# Mutating a nanobody against a DUF4102 domain-containing protein

The starting design was a nanobody (VHH) modelled in complex with a DUF4102 domain-containing protein from Betaproteobacteria.

Target sequence: MKLSKQQKEDLIKELSLPWGSVNLMCDGYLVSLNVERKTAMTFRVYTYVNGLMKAAWVIGSNPAPEQKFLRQSVRPNLSPAKRSKMEKALGKRHVSKDPYFSGSYTIYLPDWSTGKAAINHLCKVCESITIPSKAEAQAIIEAGAAAAKQSKESKHESEEQRAAA

Starting nanobody: EVQLVESGGGVVQPGRSLRLSCAASGFTISDYYMHWVRQAPGKGLEWIGNIDSDGSTDYNPSLKSLVTISRDDSTNTLYLQMNSLRAEDTAIYYCARMEDFVYGYSDFDEYWGKGTLVTVSS

The predicted pose of the binder on its target:
């Protein structure tokens, strides 16, 4: 199931407003997009998956299914400042030839500059998108908050077991 | 202004231990999740682990027996202890501040250090 052109336009319109908010069921996940203040003068659109945004999803070396709903950001391995330091230490030729120093990596971020970018991304990466009822969305959001509590409790118990072993 | 500065990298022999530091300024380190992340040559980022505000830690299962994350709140410094280093542990090591958050409240910012290079030479 895909969004109609009119549905996309209505969602983008909502996400153009300060504090605008939408909830979508995307491939079995509740994906929430909220317009939230980042600075006194700026708003951004933030992504939540099943009521959460976890820092672990940002780091892509152990893939998580939630990452596909996030914004990809490609960054150079070597920042301009760090490149200058390495070139001074190792020589310009060495740094330019080593694949590690010339490479890049991808991280997955929850925030978008516009609702249009976020909606277009979801339409591109998802096979099924539907608009849930408010009650359905609220139930999943509340379950996510409860699961976050339980995860912290399990992590604490695991550390006690590791220390005892 | 939030700043993170890693130090303690260098060339070490296989089998040795190394302790990395991350000096934080502009915020109180114990108020946030703090992470260690590394990137080996030609690879993506690899999460090493984190430490929560209450001091509890979580680790990448593949590295769990080799690493320990700690912090010193009096010096606002995060540490990564690495033991039994191997050639595949050669990487740039970063500290980072990133939070989990629940729906309806977002203060997402990511802050990364510049990284410190660890080379395990055999």
């Amino acid at each position: 199931m895909k969004l109609s052109k009119q549905q996309k336009e209505d969602l983008i319109k909502e996400l153009s407003l300060p504090w605008g908010s939408v909830n979508l069921m995307c491939d079995g996940y509740l994906v929430s997009l909220n317009v939230e203040r980042k600075t006194a003068m700026t708003f951004r659109v933030y992504t939540y998956v099943n009521g959460l945004m976890k820092a672990a999803w940002v780091i892509g070396s152990n893939p998580a299914p939630e990452q596909k709903f996030l914004r990809q950001s490609v960054r150079p391995n070597l920042s301009p400042a760090k490149r200058s330091k390495m070139e001074k230490a190792l020589g310009k030729r060495h740094v330019s030839k080593d694949p590690y120093f010339s490479g890049s990596y991808t991280i997955y971020l929850p925030d978008w500059s516009t609702g249009k970018a976020a909606i277009n991304h979801l339409c591109k990466v998802c096979e099924s998108i539907t608009i849930p009822s408010k009650a359905e969305a609220q139930a999943i959001i509340e379950a996510g908050a409860a699961a976050a509590k339980q995860s912290k409790e399990s992590k604490h118990e695991s550390e006690e077991q590791r220390a005892a072993a | 202004e939030v700043q993170l500065v890693e130090s303690g990298g260098g060339v070490v022999q296989p089998g040795r231990s190394l302790r990395l530091s991350c000096a934080a300024s502009g915020f109180t380190i114990s108020d946030y999740y703090m992470h260690w992340v590394r990137q080996a040559p030609g690879k993506g980022l690899e999460w090493i682990g984190n430490i929560d505000s209450d001091g509890s830690t979580d680790y990448n299962p593949s590295l769990k027996s080799l690493v320990t994350i700690s912090r010193d709140d009096s010096t606002n410094t995060l540490y990564l202890q690495m033991n039994s280093l191997r050639a595949e542990d050669t990487a740039i090591y970063y500290c980072a501040r990133m939070e989990d958050f629940v729906y309806g409240y977002s203060d997402f910012d990511e802050y990364w250090g510049k990284g410190t290079l660890v080379t395990v030479s055999s």

All structures and binding changes were computed, and none was confirmed by measurement. Numbering is sequential along each chain and follows no antibody scheme.

The nanobody sat on the target using both CDR3 and its framework. In CDR3, Phe101 and Tyr103 made backbone hydrogen bonds to a target loop at Met53 and Gly51, while Ser106, Phe108 and Glu110 reached the target's strands. Framework residues Val37, Leu45, Trp47 and Trp112 gathered around target Ile59. This design served as the first lead.

## Step 1: E110L

Variant E110L showed a predicted loss in affinity. Glu110 in CDR3 had formed a salt bridge with Arg75 on a target strand, which leucine cannot do. The mutant could not be placed reliably on the target, so the missing charge pair was a likely cause rather than a demonstrated one. Glu110 stayed.

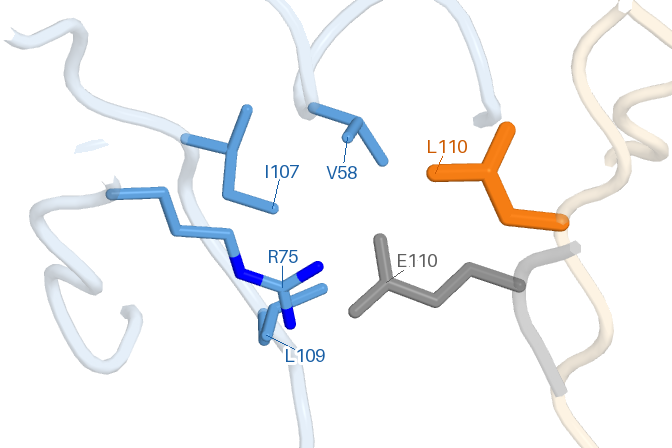
E110L beside target Val58, Arg75, Ile107 and Leu109, with the old side chain in gray, the new one in orange and target residues in blue. In every panel, a dashed line is a polar contact in that particular model; only those that persist from model to model count as bonds in the text.

## Step 2: D52N

With D52N, the modelled complex seemed about as tightly bound as the current lead. Neither aspartate nor asparagine at this CDR2 position held a lasting contact with the target, so the charge apparently mattered little. The mutation was not kept.

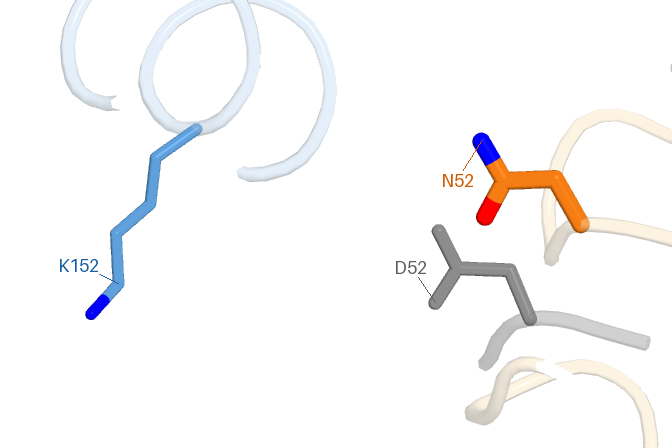
D52N in the binder, shown with target Lys152.

## Step 3: D58N

The predicted change in binding for D58N was negligible. This CDR2 residue engaged no target residue consistently, as either acid or amide. Elsewhere, binder Phe101 lost its packing against target Met53, at no evident cost. The current lead was unchanged.

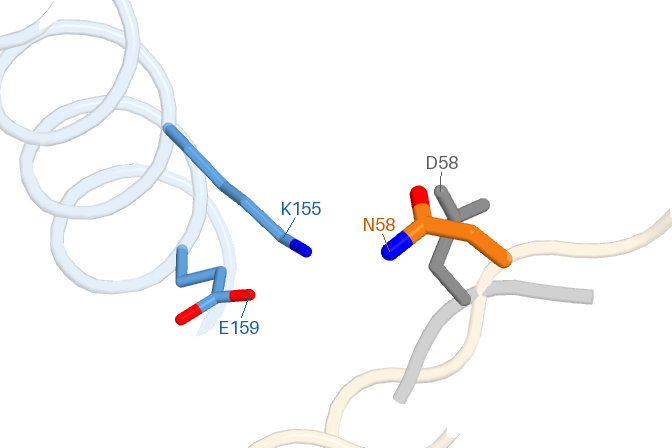
D58N, shown with target Lys155 and Glu159.

## Step 4: F101W

As for F101W, the nanobody was predicted to bind worse. Phe101 in CDR3 had rested against target Met53 while their backbones hydrogen-bonded. Tryptophan is also aromatic, but its larger ring system may not have fitted without disturbing that pairing. The mutant's binding geometry was too uncertain to check this, and Phe101 stayed.

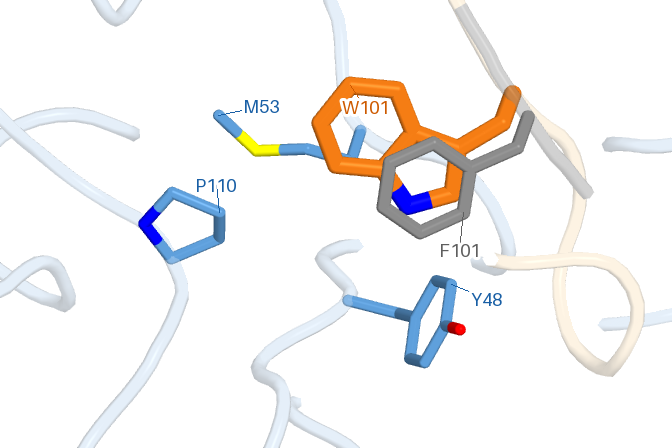
F101W among target Tyr48, Met53 and Pro110.

## Step 5: Y59E

Placed in the current lead, Y59E seemed inconsequential for predicted binding. Exchanging an aromatic ring for a carboxylate is a large chemical change, but this CDR2 position had no stable partner on the target before or after. It was not carried forward.

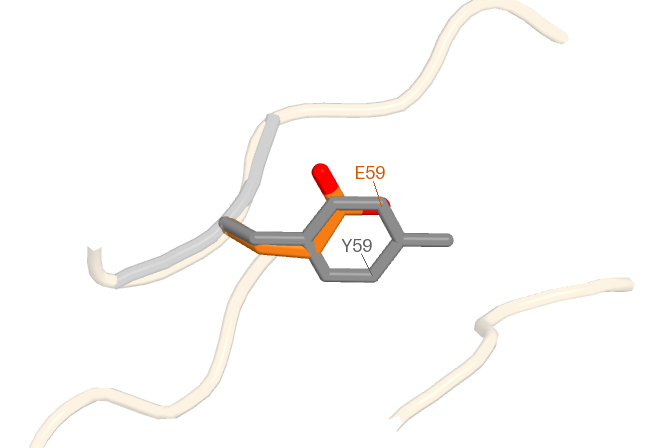
Y59E, with the old binder laid onto the new pose and no target residue near enough to draw.

## Step 6: F108V

Variant F108V showed a large loss in computed affinity. Phe108 in CDR3 had covered a hydrophobic patch formed by target Val58, Leu109 and Pro110. Valine is nonpolar too, but was probably too short to span that patch. No dependable model of the mutant complex emerged, and the starting design remained the lead.

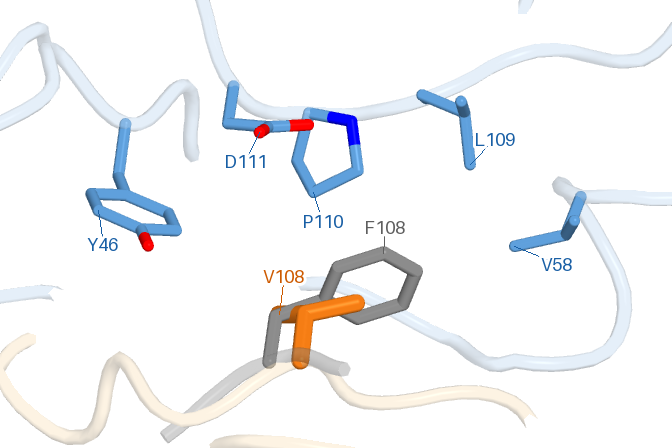
F108V with target Tyr46, Val58, Leu109, Pro110 and Asp111.

## Step 7: E99N

With E99N, the modelled complex seemed more tightly bound. Glu99 in CDR3 had only grazed target Met53 and Ala55, and Asn99 grazed Ala55 alone. The mutation shortened the side chain and removed a negative charge, but such faint contacts did not explain the gain. E99N entered the current lead.

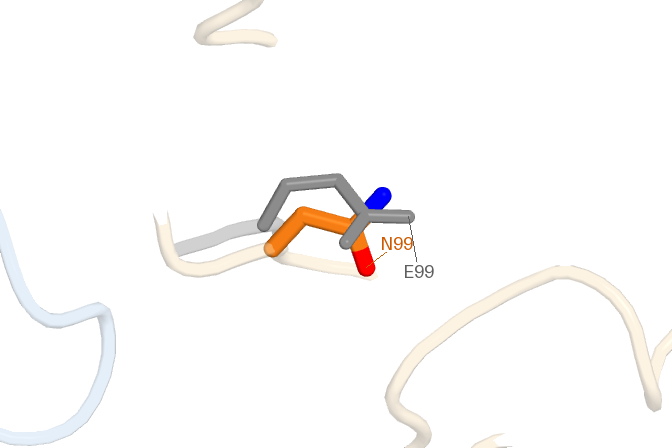
E99N in the binder, with no target residue close enough to be drawn.

## Step 8: S106A

The predicted change in binding for S106A was a large increase. Ser106 in CDR3 had lain against target Tyr46, with its hydroxyl hydrogen-bonded to target Glu36 and its backbone to Glu36 and Tyr48. Alanine gave up the hydroxyl bond, kept the backbone bonds and packed against both Glu36 and Tyr46. Binder Phe101 also gained contact with Tyr46.

A hydroxyl must shed water to enter an interface, and its new hydrogen bond does not always repay that cost. A plain methyl group may have let the loop settle more easily against the target's strands. The current lead became E99N/S106A.

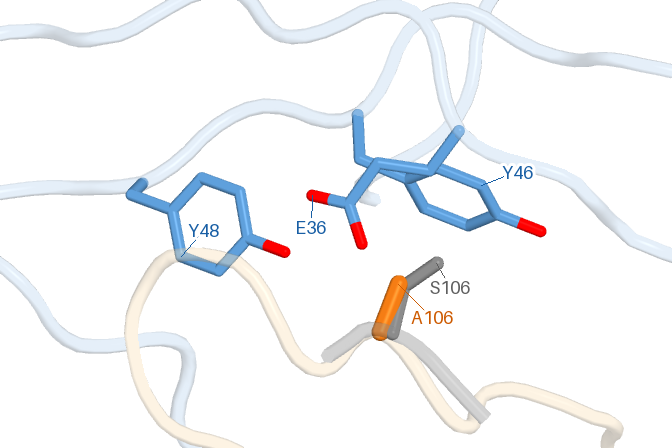
S106A beside target Glu36, Tyr46 and Tyr48.

## Step 9: F101R

As for F101R, the nanobody was expected to bind far worse. In the current lead, Phe101 nestled among target Tyr46, Tyr48, Met53 and Pro110. Arginine would bring a flexible, charged side chain into these largely nonpolar surroundings, a plausible cause of the loss, although its placement could not be resolved. The mutation was dropped.

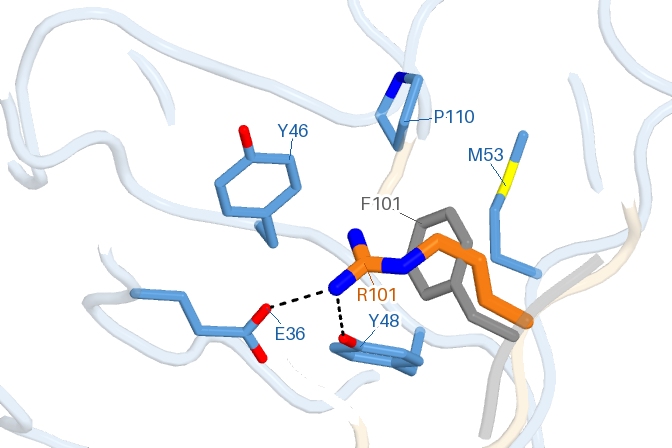
F101R with target Glu36, Tyr46, Tyr48, Met53 and Pro110.

## Step 10: A106R

Placed in the current lead, A106R seemed strongly unfavorable to predicted binding. Binder Ala106 lay close against target Glu36 and Tyr46, with its backbone bonded to Glu36 and Tyr48. Arginine could in principle pair with Glu36, but there was probably no room for so long a side chain. The mutant gave no trustworthy bound arrangement, and Ala106 stayed.

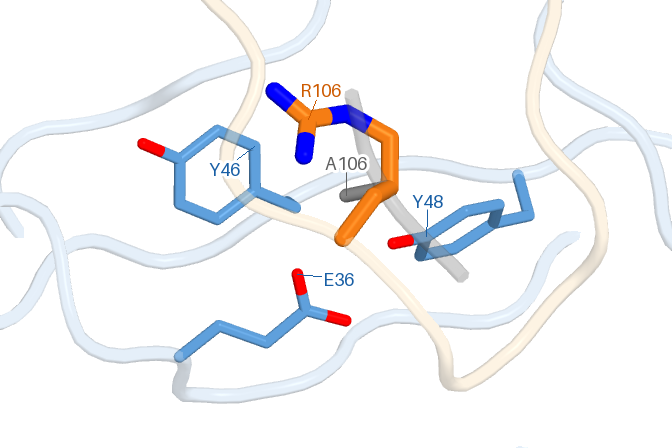
A106R beside target Glu36, Tyr46 and Tyr48.

## Step 11: Y33Q

Variant Y33Q showed a predicted gain in affinity. Tyr33 in CDR1 had made no persistent target contact, and Gln33 only brushed target Ala55. Elsewhere, binder Trp47 gained packing against target Asn62, as did binder Met98 against target Ile59. Binder Phe108 lost contact with target Leu109, and binder Asp109 lost a salt bridge to target Lys38.

The benefit may have come from a small resettling of the interface, since glutamine itself contacted so little. The current lead became Y33Q/E99N/S106A.

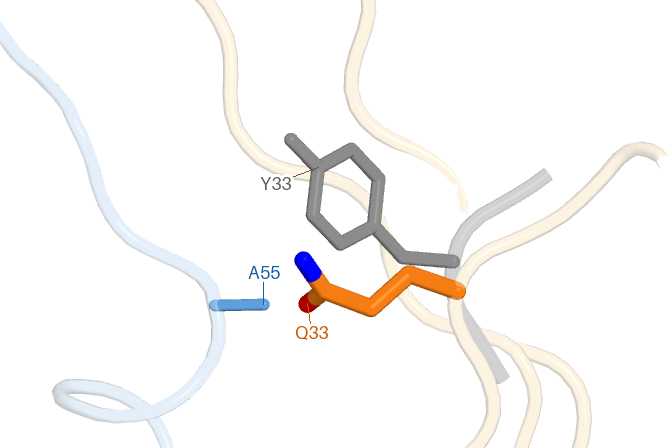
Y33Q, shown with target Ala55.

## Step 12: N99E

With N99E, which restored the original residue, the modelled complex seemed about as tightly bound. Either side chain merely skimmed target Ala55. Binder Phe108 regained target Leu109, while binder Leu45 lost a backbone hydrogen bond to target Ser61. The advantage of asparagine in step 7 did not reappear, suggesting that it depended on the surrounding sequence. The current lead kept Asn99.

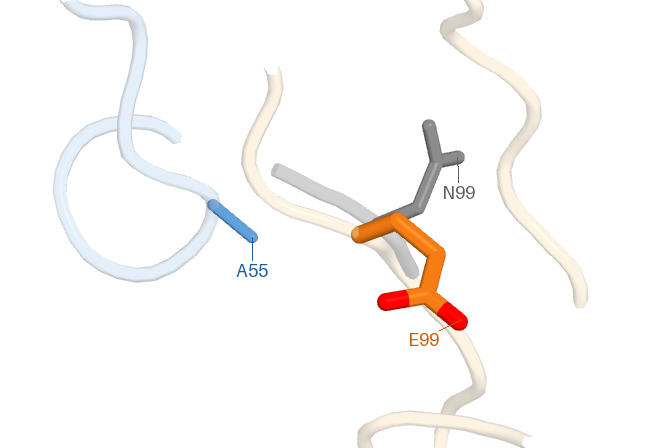
N99E, shown with target Ala55.

## Step 13: M98F

The predicted change in binding for M98F was a decrease. Met98 in CDR3 had packed against target Val58 and Ile59, and phenylalanine kept both and added Ala55. Binder Phe108 picked up target Leu109, and both the Phe108 backbone and binder Asp109 engaged target Lys38.

However, binder His35 and Trp47 lost their packing against target Ala55 and Ala56, respectively. The rigid ring may have wedged these neighbors off the target helix, where flexible methionine had left them room. Met98 stayed.

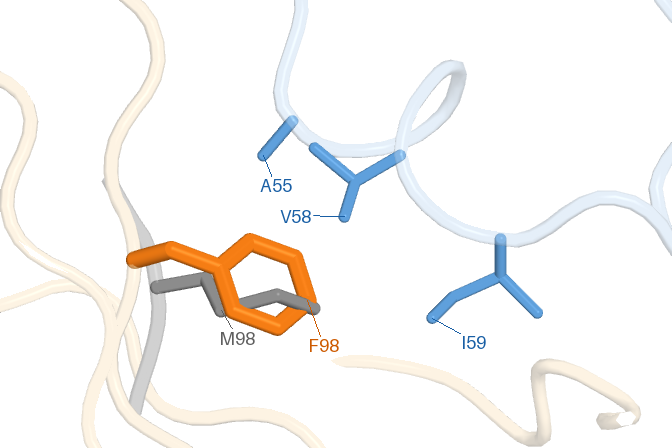
M98F beside target Ala55, Val58 and Ile59.

## Step 14: F108V

As for F108V, now made in the triple mutant, the nanobody was again predicted to bind far worse. This time the contacts could be read: Val108 kept target Pro110 and touched Tyr46, but no longer reached Val58. Binder Leu45, Phe101 and Ala106 lost packing against target Ile59, Tyr46 and Glu36, respectively.

A new backbone hydrogen bond from binder Tyr105 to target Tyr48 did not compensate. The Phe108 ring appeared both to bridge its own patch and to help seat other residues, and it was retained.

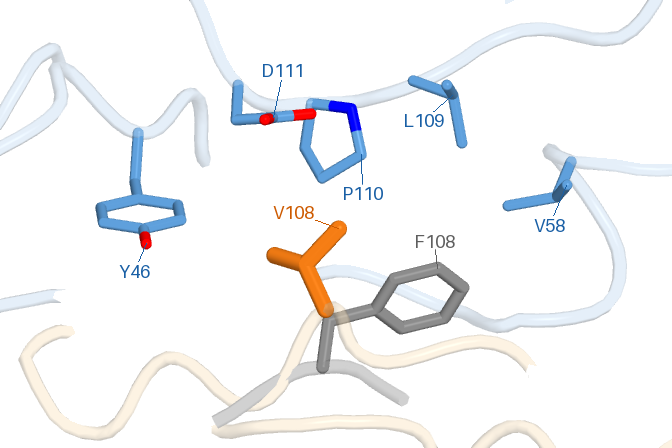
F108V among target Tyr46, Val58, Leu109, Pro110 and Asp111.

## Step 15: D54Y

Placed in the current lead, D54Y seemed to make little difference to computed binding. Asp54 in CDR2 had lain just within reach of Lys152, Lys155 and His156 on a target helix. Tyrosine packed against Lys152 and His156, and binder Ser56 gained a hydrogen bond to Lys155. These additions may only have offset the lost attraction between aspartate and the lysines. The mutation was not kept.

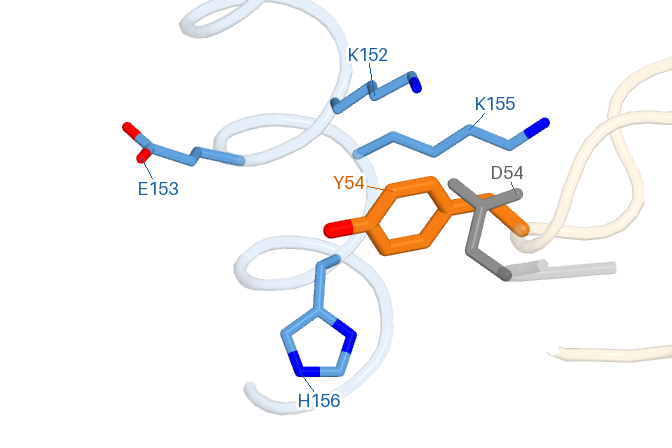
D54Y alongside target Lys152, Glu153, Lys155 and His156.

## Step 16: F101V

Variant F101V showed a loss in predicted affinity. Val101 preserved the backbone hydrogen bond with target Met53 but lost the ring's packing against target Tyr46, Tyr48, Met53 and Pro110. Binder His35 and Trp47 also came away from target Ala55 and Ala56, and binder Gly104 lost its backbone bond to Tyr48.

New packing by binder Val102, Phe108 and Glu110 did not make up the difference. Taken with the tryptophan and arginine variants, this suggested a site suited to a nonpolar ring of phenylalanine's size. Phe101 stayed.

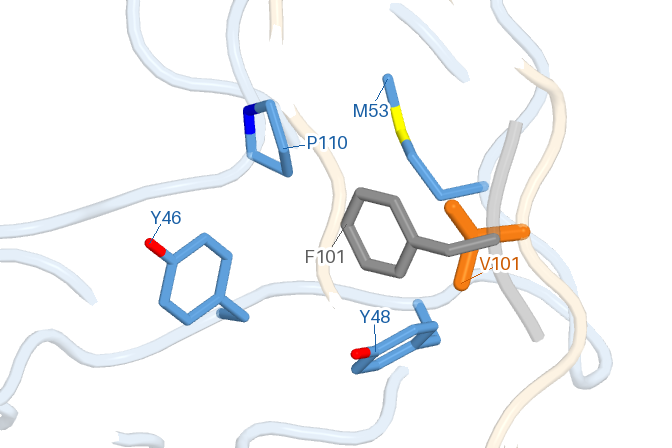
F101V among target Tyr46, Tyr48, Met53 and Pro110.

## Step 17: Y103F

With Y103F, the modelled complex seemed about as tightly bound as before. Removing the hydroxyl from this CDR3 residue cost the hydrogen bonds to target Ser21 and Asn34. The ring still lay against target Ser32, Asn34, Tyr48, Gly51 and Ile141, and the backbone bond with Gly51 held. The hydroxyl's bonds were perhaps worth little more than those it could make with water. The current lead kept Tyr103.

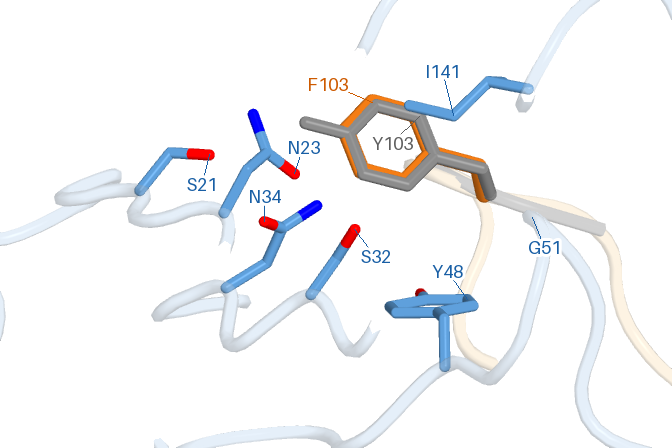
Y103F with target Ser21, Asn23, Ser32, Asn34, Tyr48, Gly51 and Ile141.

## The resulting design: Y33Q/E99N/S106A

The best design carried Y33Q/E99N/S106A. It was predicted to bind far better than the starting nanobody, and its interface was modelled with confidence.

Final sequence: EVQLVESGGGVVQPGRSLRLSCAASGFTISDYQMHWVRQAPGKGLEWIGNIDSDGSTDYNPSLKSLVTISRDDSTNTLYLQMNSLRAEDTAIYYCARMNDFVYGYADFDEYWGKGTLVTVSS

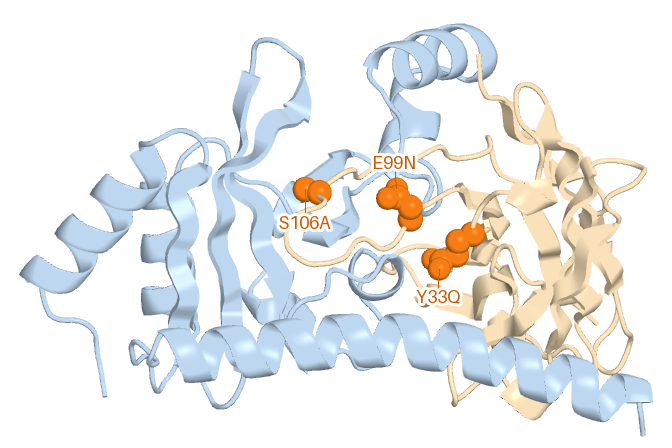
The whole final complex, with the target in pale blue, the binder in pale orange and the side chains that differ from the start as orange spheres.

## What this target wants from a binder

The predictions favored a CDR3 whose backbone bonded to target Glu36, Tyr48, Gly51 and Met53, with side chains closely sized to their sites. Phenylalanine did best at binder position 101, among target Tyr46, Tyr48, Met53 and Pro110, and at 108, between target Val58 and Pro110. Binder position 106 favored small, nonpolar alanine, 98 favored flexible methionine, and 110 favored glutamate opposite target Arg75. At binder position 103, an aromatic ring served about equally with or without its hydroxyl.

The framework supplied another contact surface, enclosing target Ile59 with Val37, Leu45, Trp47 and Trp112 and meeting target Tyr100 with Pro41, Ile92 and Leu117, although no mutation tested these residues. At the binder's margins, glutamine was preferred to tyrosine at 33, the benefit of Asn99 appeared to depend on context, and the CDR2 mutations made little difference.

The predictions argued against arginine at binder position 101 or 106, valine at 101 or 108, extra bulk at 98 or 101, and leucine in place of the acid at 110. Added contacts and side-chain hydrogen bonds were unreliable guides on their own, and the models appeared to favor a close fit that left neighboring residues seated.